# Side-chain swaps in a nanobody against a tail assembly chaperone

The starting design is a 125-residue nanobody modelled against a largely helical surface of a tail assembly chaperone from Idiomarinaceae.

Target sequence: MGFKFKRVNEITWPVTADVPQDGGKTEKHDFFCRFRYITRSEFNRLQALGEEALMRHVIVGVGETKEDIDTTEKTIREVTEVPYYTSAIYQAFLKVLIGAEAKN

Starting nanobody: QVQLVESGGGSVQAGGSLRLSCAASGTTSKIHTMGWFRQAPGKEREGVAALIPFDGSTYYADSVKGRFTVSLDNAKNTVYLQMNSLKPEDTALYYCAAALYRPPDWENEDNWAYWGQGTQVTVSA

Numbering runs sequentially along each chain, without an antibody scheme. In the binder's CDR3, Y101 lies against target M55, R56, I59, I76 and T80, while L100 and R102 form backbone-mediated hydrogen bonds with target R56. From CDR1, K30 pairs with target E52 and H32 hydrogen-bonds to target H57. From CDR2, F54 rests on target R45, L46, L49 and H57.

All structures and changes in binding described here come from computation, not measurement. Each round applies swaps to the template, the best nanobody so far.

## Round 1: K30T/Y101I/W112Y

Checked in silico, K30T/Y101I/W112Y looks like a large downgrade. The variant has no reliable pose, so its contacts are unknown. The swaps remove both the charge that pairs with target E52 and the ring whose hydroxyl bonds to target T80, and either loss could matter.

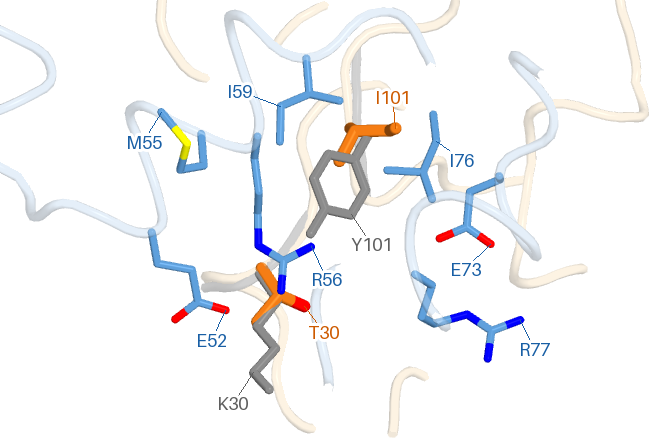
Y101I and K30T overlaid on the earlier pose near target E52, R56 and I76, with old side chains gray, new ones orange and target residues blue. Only one of the repeated predictions is pictured each time, with dashes for its possible hydrogen bonds; the discussion ignores those that don't recur across predictions.

## Round 2: R102P/P104Y

The R102P/P104Y variant's predicted binding falls far below the template's, and its placement is uncertain. Proline lacks an amide hydrogen and may disrupt the backbone pairing with target R56, while tyrosine may crowd target V60 and T71.

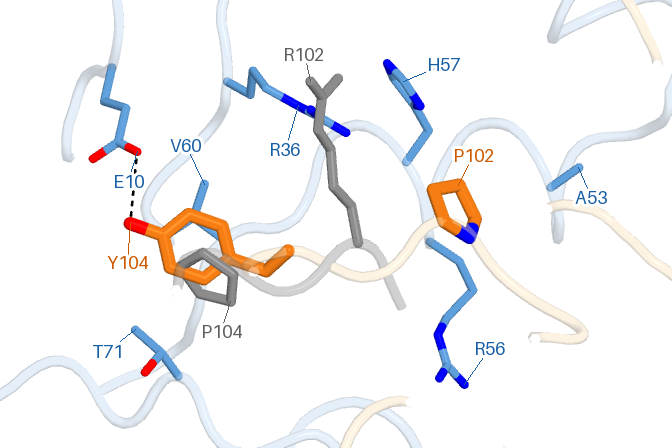
R102P and P104Y beside target R36, R56, V60 and T71.

## Round 3: L100H/Y101L

When L100H/Y101L is applied, binding is expected to weaken sharply. No dependable pose emerges. Leucine offers neither tyrosine's flat ring nor its hydrogen bond to target T80, although L100H may also contribute.

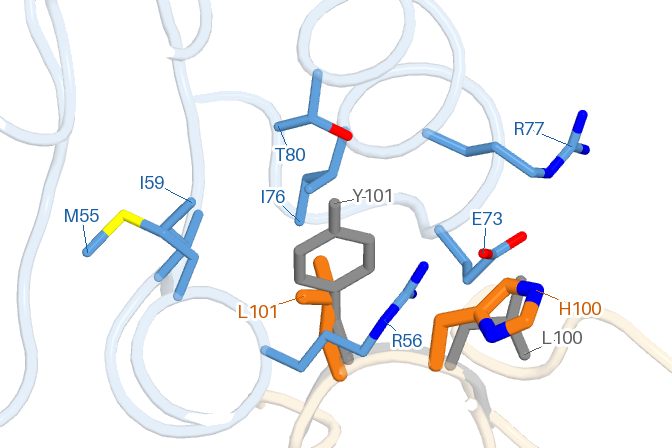
Y101L and L100H overlaid on the earlier pose near target R56, I76 and T80.

## Round 4: F54P/Y101L

In silico, F54P/Y101L looks like a major step down, with no settled pose. It removes aromatic rings from separate patches, around target L46 and target I76, which plausibly leaves too little packing.

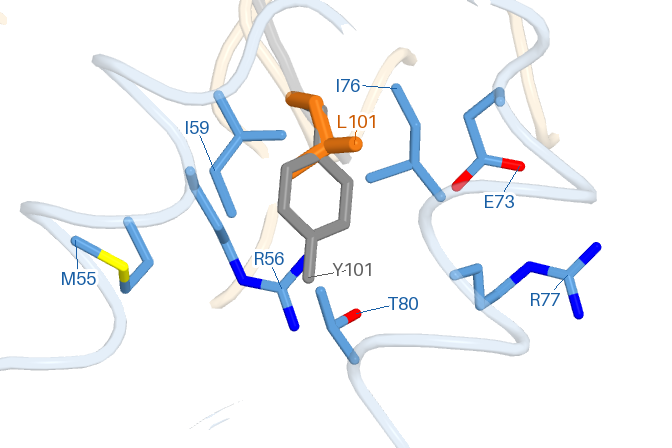
Y101L overlaid on the earlier pose near target M55, I59 and I76.

## Round 5: K30N/R102W

The K30N/R102W variant far outperforms the template in predicted binding. N30 gives up the salt bridge to target E52 but stays against target R56. W102 loses a hydrogen bond to target H57, keeps the backbone pairing and extends its packing to target V60.

Each swap also removes a positive charge near a target arginine, R56 and R36 respectively. Reduced repulsion and broader packing probably explain the gain, though neither swap is tested alone. This variant becomes the template.

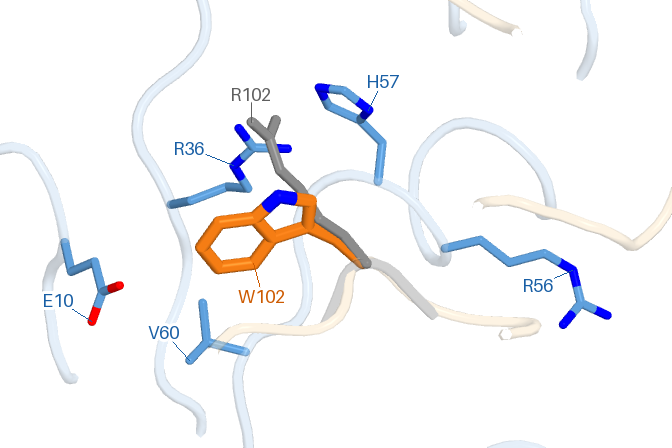
R102W beside target R36, H57 and V60.

## Round 6: H32N/A99I/N111L

With H32N/A99I/N111L, modelled binding weakens greatly and the pose is unresolved. In the template, A99 and N111 hardly engage the target, whereas H32 lies against target R56 and hydrogen-bonds to target H57. Losing histidine is a plausible cause, as is added bulk at the base of CDR3.

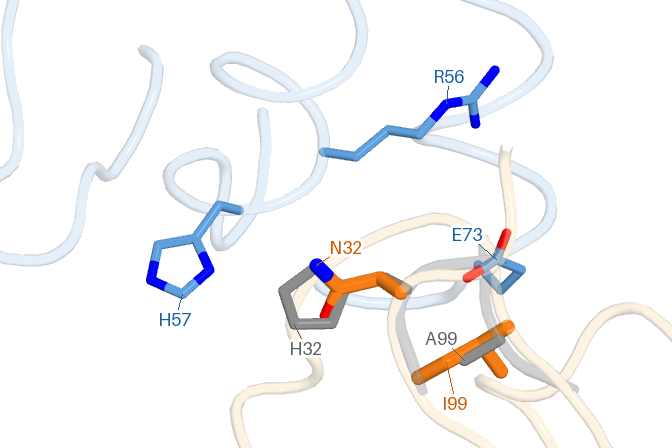
H32N and A99I overlaid on the earlier pose near target R56, H57 and E73.

## Round 7: H32Y/Y101F

By computation, H32Y/Y101F looks like a severe downgrade and yields no trustworthy pose. Tyrosine may be too large to reproduce histidine's bond to target H57, and phenylalanine lacks the hydroxyl that reaches target T80. This round cannot separate the two effects.

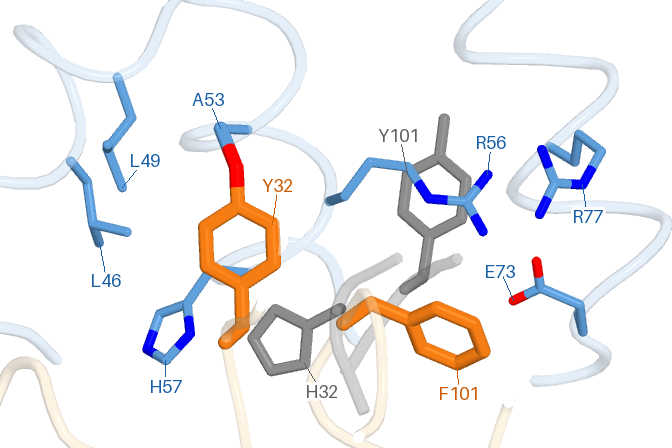
Y101F and H32Y beside target R56, H57 and R77.

## Round 8: L100M/Y101D

The L100M/Y101D variant's predicted binding trails the template's by a wide margin. Its placement is unclear, but a short, charged aspartate probably suits the nonpolar surface of target M55, I59 and I76 poorly.

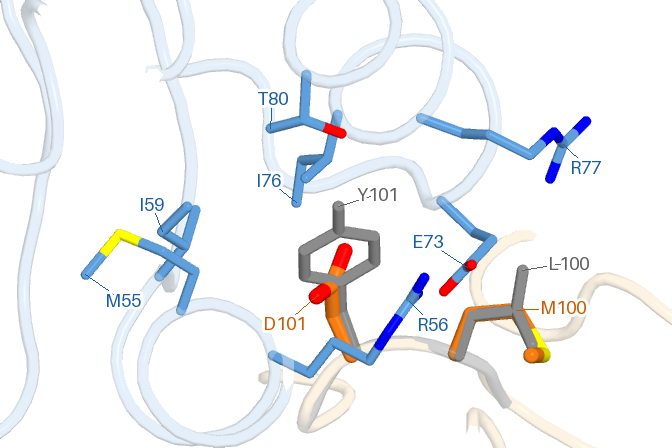
Y101D and L100M overlaid on the earlier pose near target M55, I59 and I76.

## Round 9: L100A/D110N/W112Y

Applying L100A/D110N/W112Y is predicted to weaken binding greatly, leaving no reliable pose. The old contacts do not explain this: L100 and D110 bond through backbone atoms, and W112 only grazes target E73.

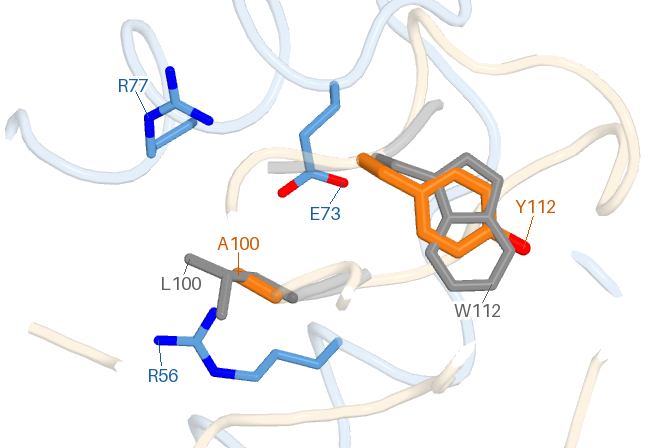
L100A and W112Y overlaid on the earlier pose near target R56, E73 and R77.

## Round 10: L100G/W112Y

Checked in silico, L100G/W112Y looks like a large downgrade, again without a settled pose. Every variant carrying W112Y has fared badly, so the tryptophan may support the shape of CDR3, although that swap never appears alone.

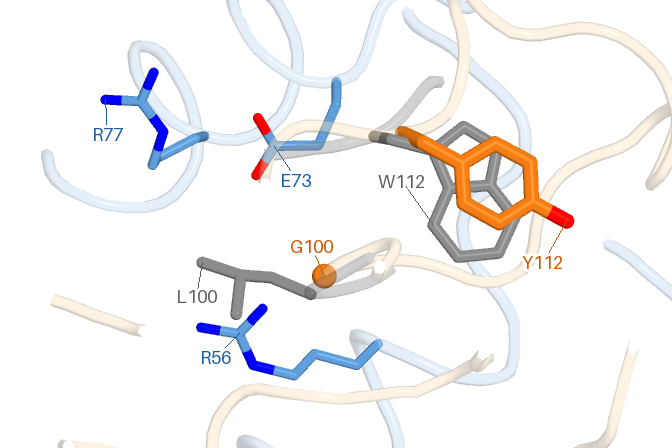
L100G and W112Y beside target R56, E73 and R77.

## Round 11: N111D/A113R

The N111D/A113R variant badly underperforms the template in computed binding and cannot be placed with confidence. Arginine could in principle pair with target E73, but it may not fit where the small A113 sits. The new charge at binder position 111 may also repel that glutamate.

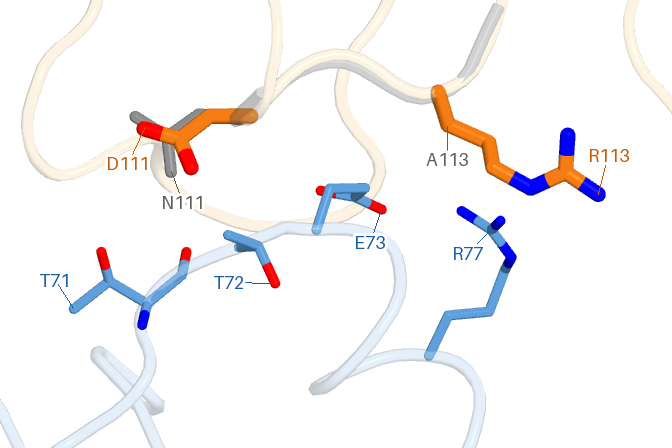
N111D and A113R overlaid on the earlier pose near target T71, T72 and E73.

## Round 12: Y101F/W102Y/P104S

When Y101F/W102Y/P104S is applied, binding is expected to strengthen. F101 stays against target R56, I76, R77 and T80 but loses the hydrogen bond and its contact with target M55 and I59. Y102 keeps the backbone pairing and still covers target R36 and H57, while S104 only brushes target V60 and T71.

These thinner contacts do not explain the gain. They do suggest that the Y101 hydroxyl is dispensable, which points toward H32Y as the problem in round 7. All three swaps enter the template.

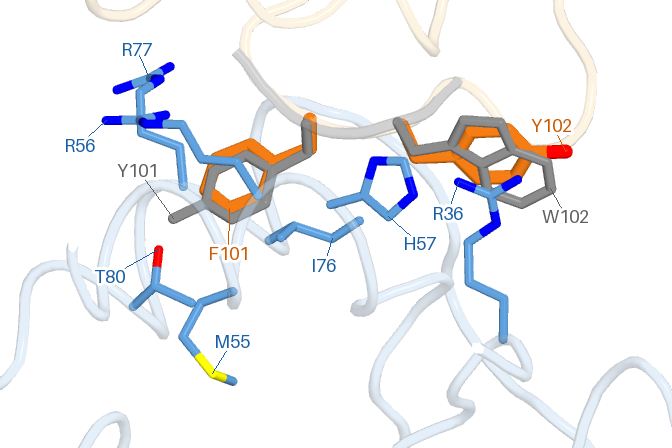
Y101F and W102Y beside target R36, R56, H57 and T80.

## Round 13: F54I/Y102N

In silico, F54I/Y102N looks like a downgrade. I54 retains the backbone hydrogen bond with target R45 but loses the ring's packing against target R45, L46, L49 and H57. N102 adds hydrogen bonds to target R36 and H57, and S104 gains one to target T71. The new polar contacts apparently do not make up for the lost aromatic rings.

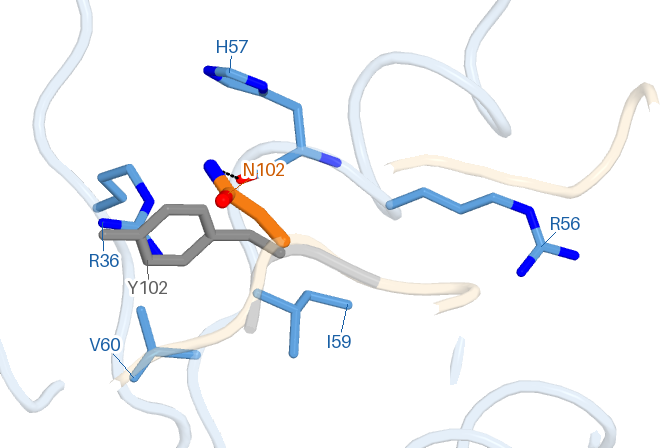
Y102N beside target R36, R56 and H57.

## Round 14: L100F/Y102P/A113V

The L100F/Y102P/A113V variant's predicted binding falls far short of the template's, with no dependable pose. As in round 2, proline may break the backbone pairing with target R56, though the two bulkier side chains could also interfere.

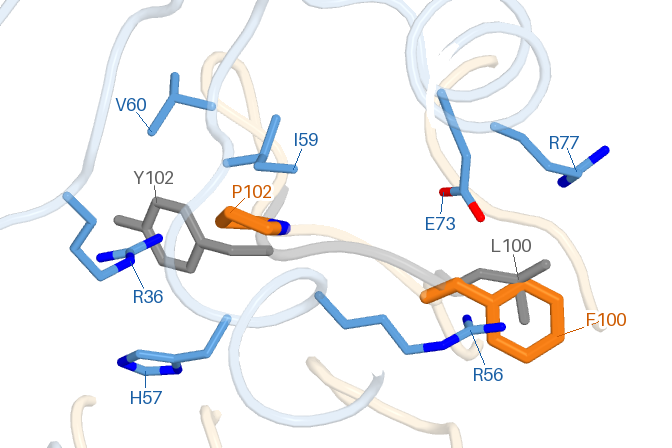
Y102P and L100F beside target R36, R56 and E73.

## Round 15: N30S/S57E/L100G

With N30S/S57E/L100G, predicted binding stays about the same, and the template is kept. S30 trades packing against target R56 for a backbone hydrogen bond, and binder E57 scarcely reaches target R36. G100 keeps the bond to target R56, and both G100 and F101 gain backbone hydrogen bonds with target E73. The leucine side chain therefore seems unnecessary here.

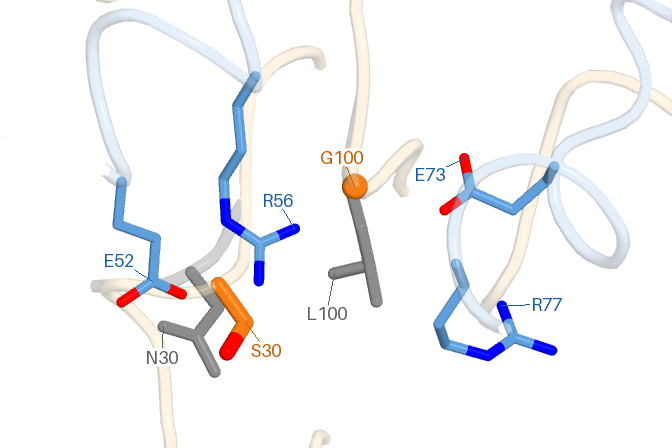
L100G and N30S beside target E52, R56 and E73.

## Round 16: F101L/S104T

By computation, F101L/S104T looks like a steep downgrade, and its pose is unresolved. S104 makes little contact in the template, so losing the ring against target R56, I76, R77 and T80 is the likelier cause. That reading agrees with rounds 1, 3, 4 and 8.

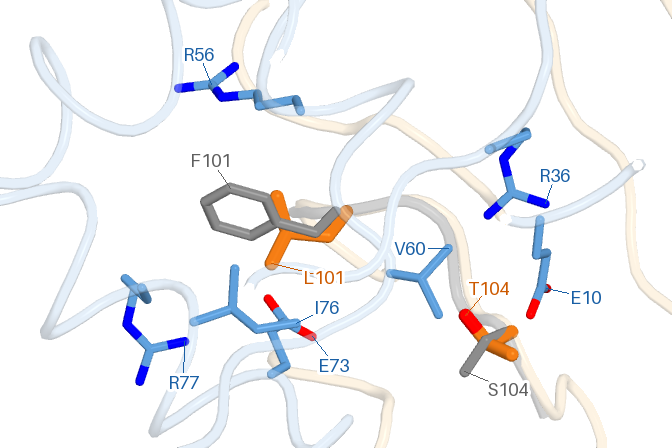
F101L and S104T beside target R56, V60, I76 and R77.

## Round 17: F54D/Y102N

The F54D/Y102N variant greatly underperforms the template in modelled binding and has no reliable pose. It differs from the round 13 variant only at binder position 54, so aspartate accounts for the further drop. A charge beside target L46 and L49 is probably costly to bury.

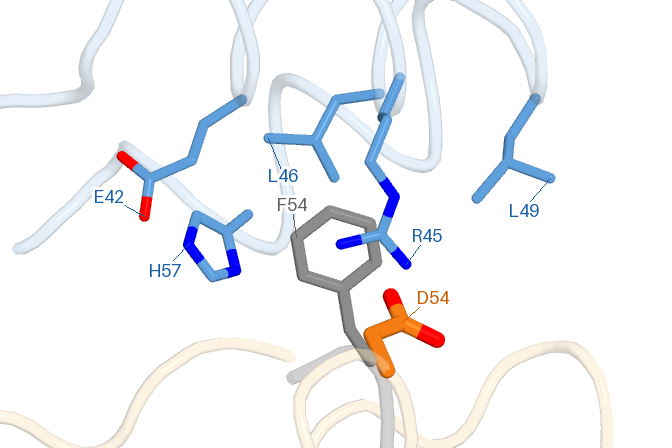
F54D overlaid on the earlier pose near target E42, R45, L46 and L49.

## Round 18: F54A/S104D

Applying F54A/S104D is expected to weaken binding sharply. A54 barely reaches target R45 and leaves the leucine patch uncovered. D104 rests against target V60 and T71 but brings its negative charge close to target E10, and binder D110 loses contact with target T72. Lost packing and repulsion may both contribute.

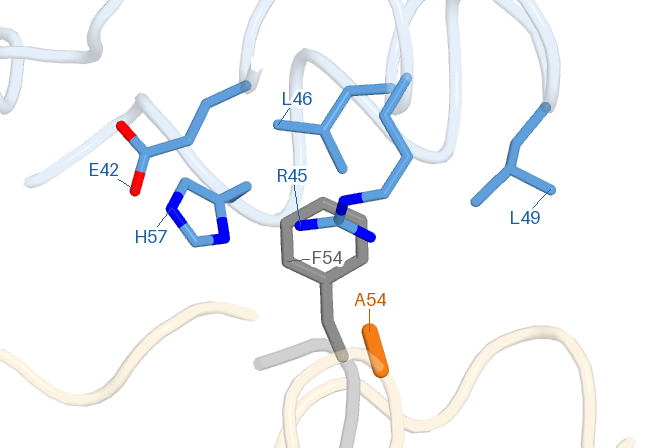
F54A beside target R45, L46, L49 and H57.

## Round 19: L100A/N111Q

Checked in silico, L100A/N111Q looks like an upgrade. A100 preserves the backbone hydrogen bond with target R56. Where N111 only skims the surface, the longer Q111 lies against target T71 and hydrogen-bonds to it, and binder N30 gains a bond to target R56. Glutamine's reach may explain the gain, although the swaps are not separated. Both are kept.

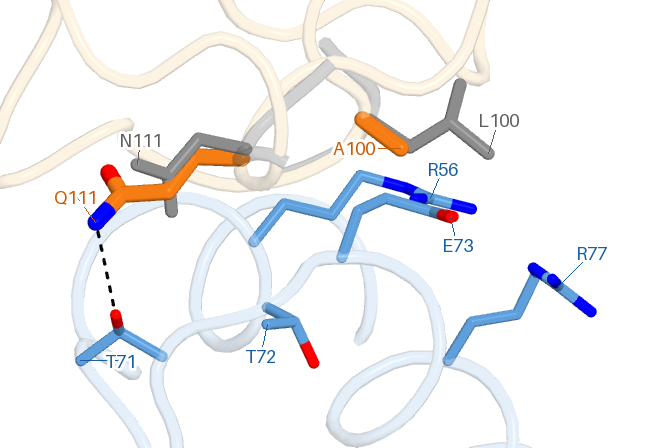
L100A and N111Q beside target R56, T71 and E73.

## The resulting design: K30N/L100A/Y101F/R102Y/P104S/N111Q

The round 19 variant is the best overall, with a confidently modelled interface and far better predicted binding than the starting design.

Final nanobody: QVQLVESGGGSVQAGGSLRLSCAASGTTSNIHTMGWFRQAPGKEREGVAALIPFDGSTYYADSVKGRFTVSLDNAKNTVYLQMNSLKPEDTALYYCAAAAFYPSDWENEDQWAYWGQGTQVTVSA

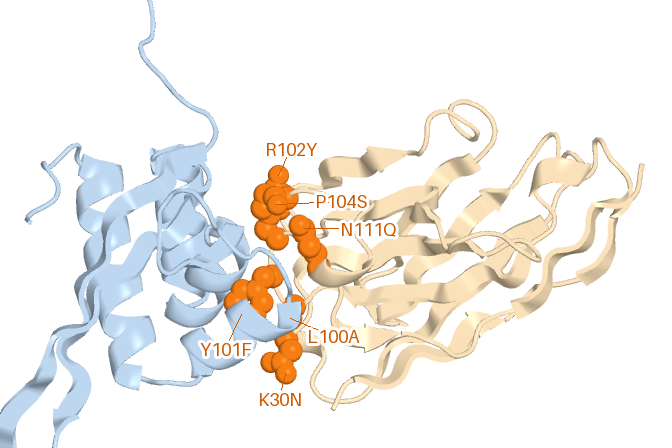
The final complex, with the target pale blue, the binder pale orange and side chains that differ from the start as orange spheres.

## What the predictions favor

The predictions favor aromatic side chains at three binder positions: F54 on the patch around target L46 and L49, phenylalanine or tyrosine at 101 against target R56, I76 and T80, and tyrosine or tryptophan at 102 over target R36 and H57. Around them, the best design has polar hydrogen-bonding partners: N30 for target R56, H32 for target H57 and Q111 for target T71. Binder position 100 appears to work through its backbone and can be small.

They disfavor nonaromatic residues at binder positions 54 and 101, and proline at 102. Positive charge near target R36 or R56 and negative charge near target E10 or E73 also appear unhelpful. Binder H32, W112 and A113 are best retained, although the evidence for this and for the charge preferences comes only from combined swaps.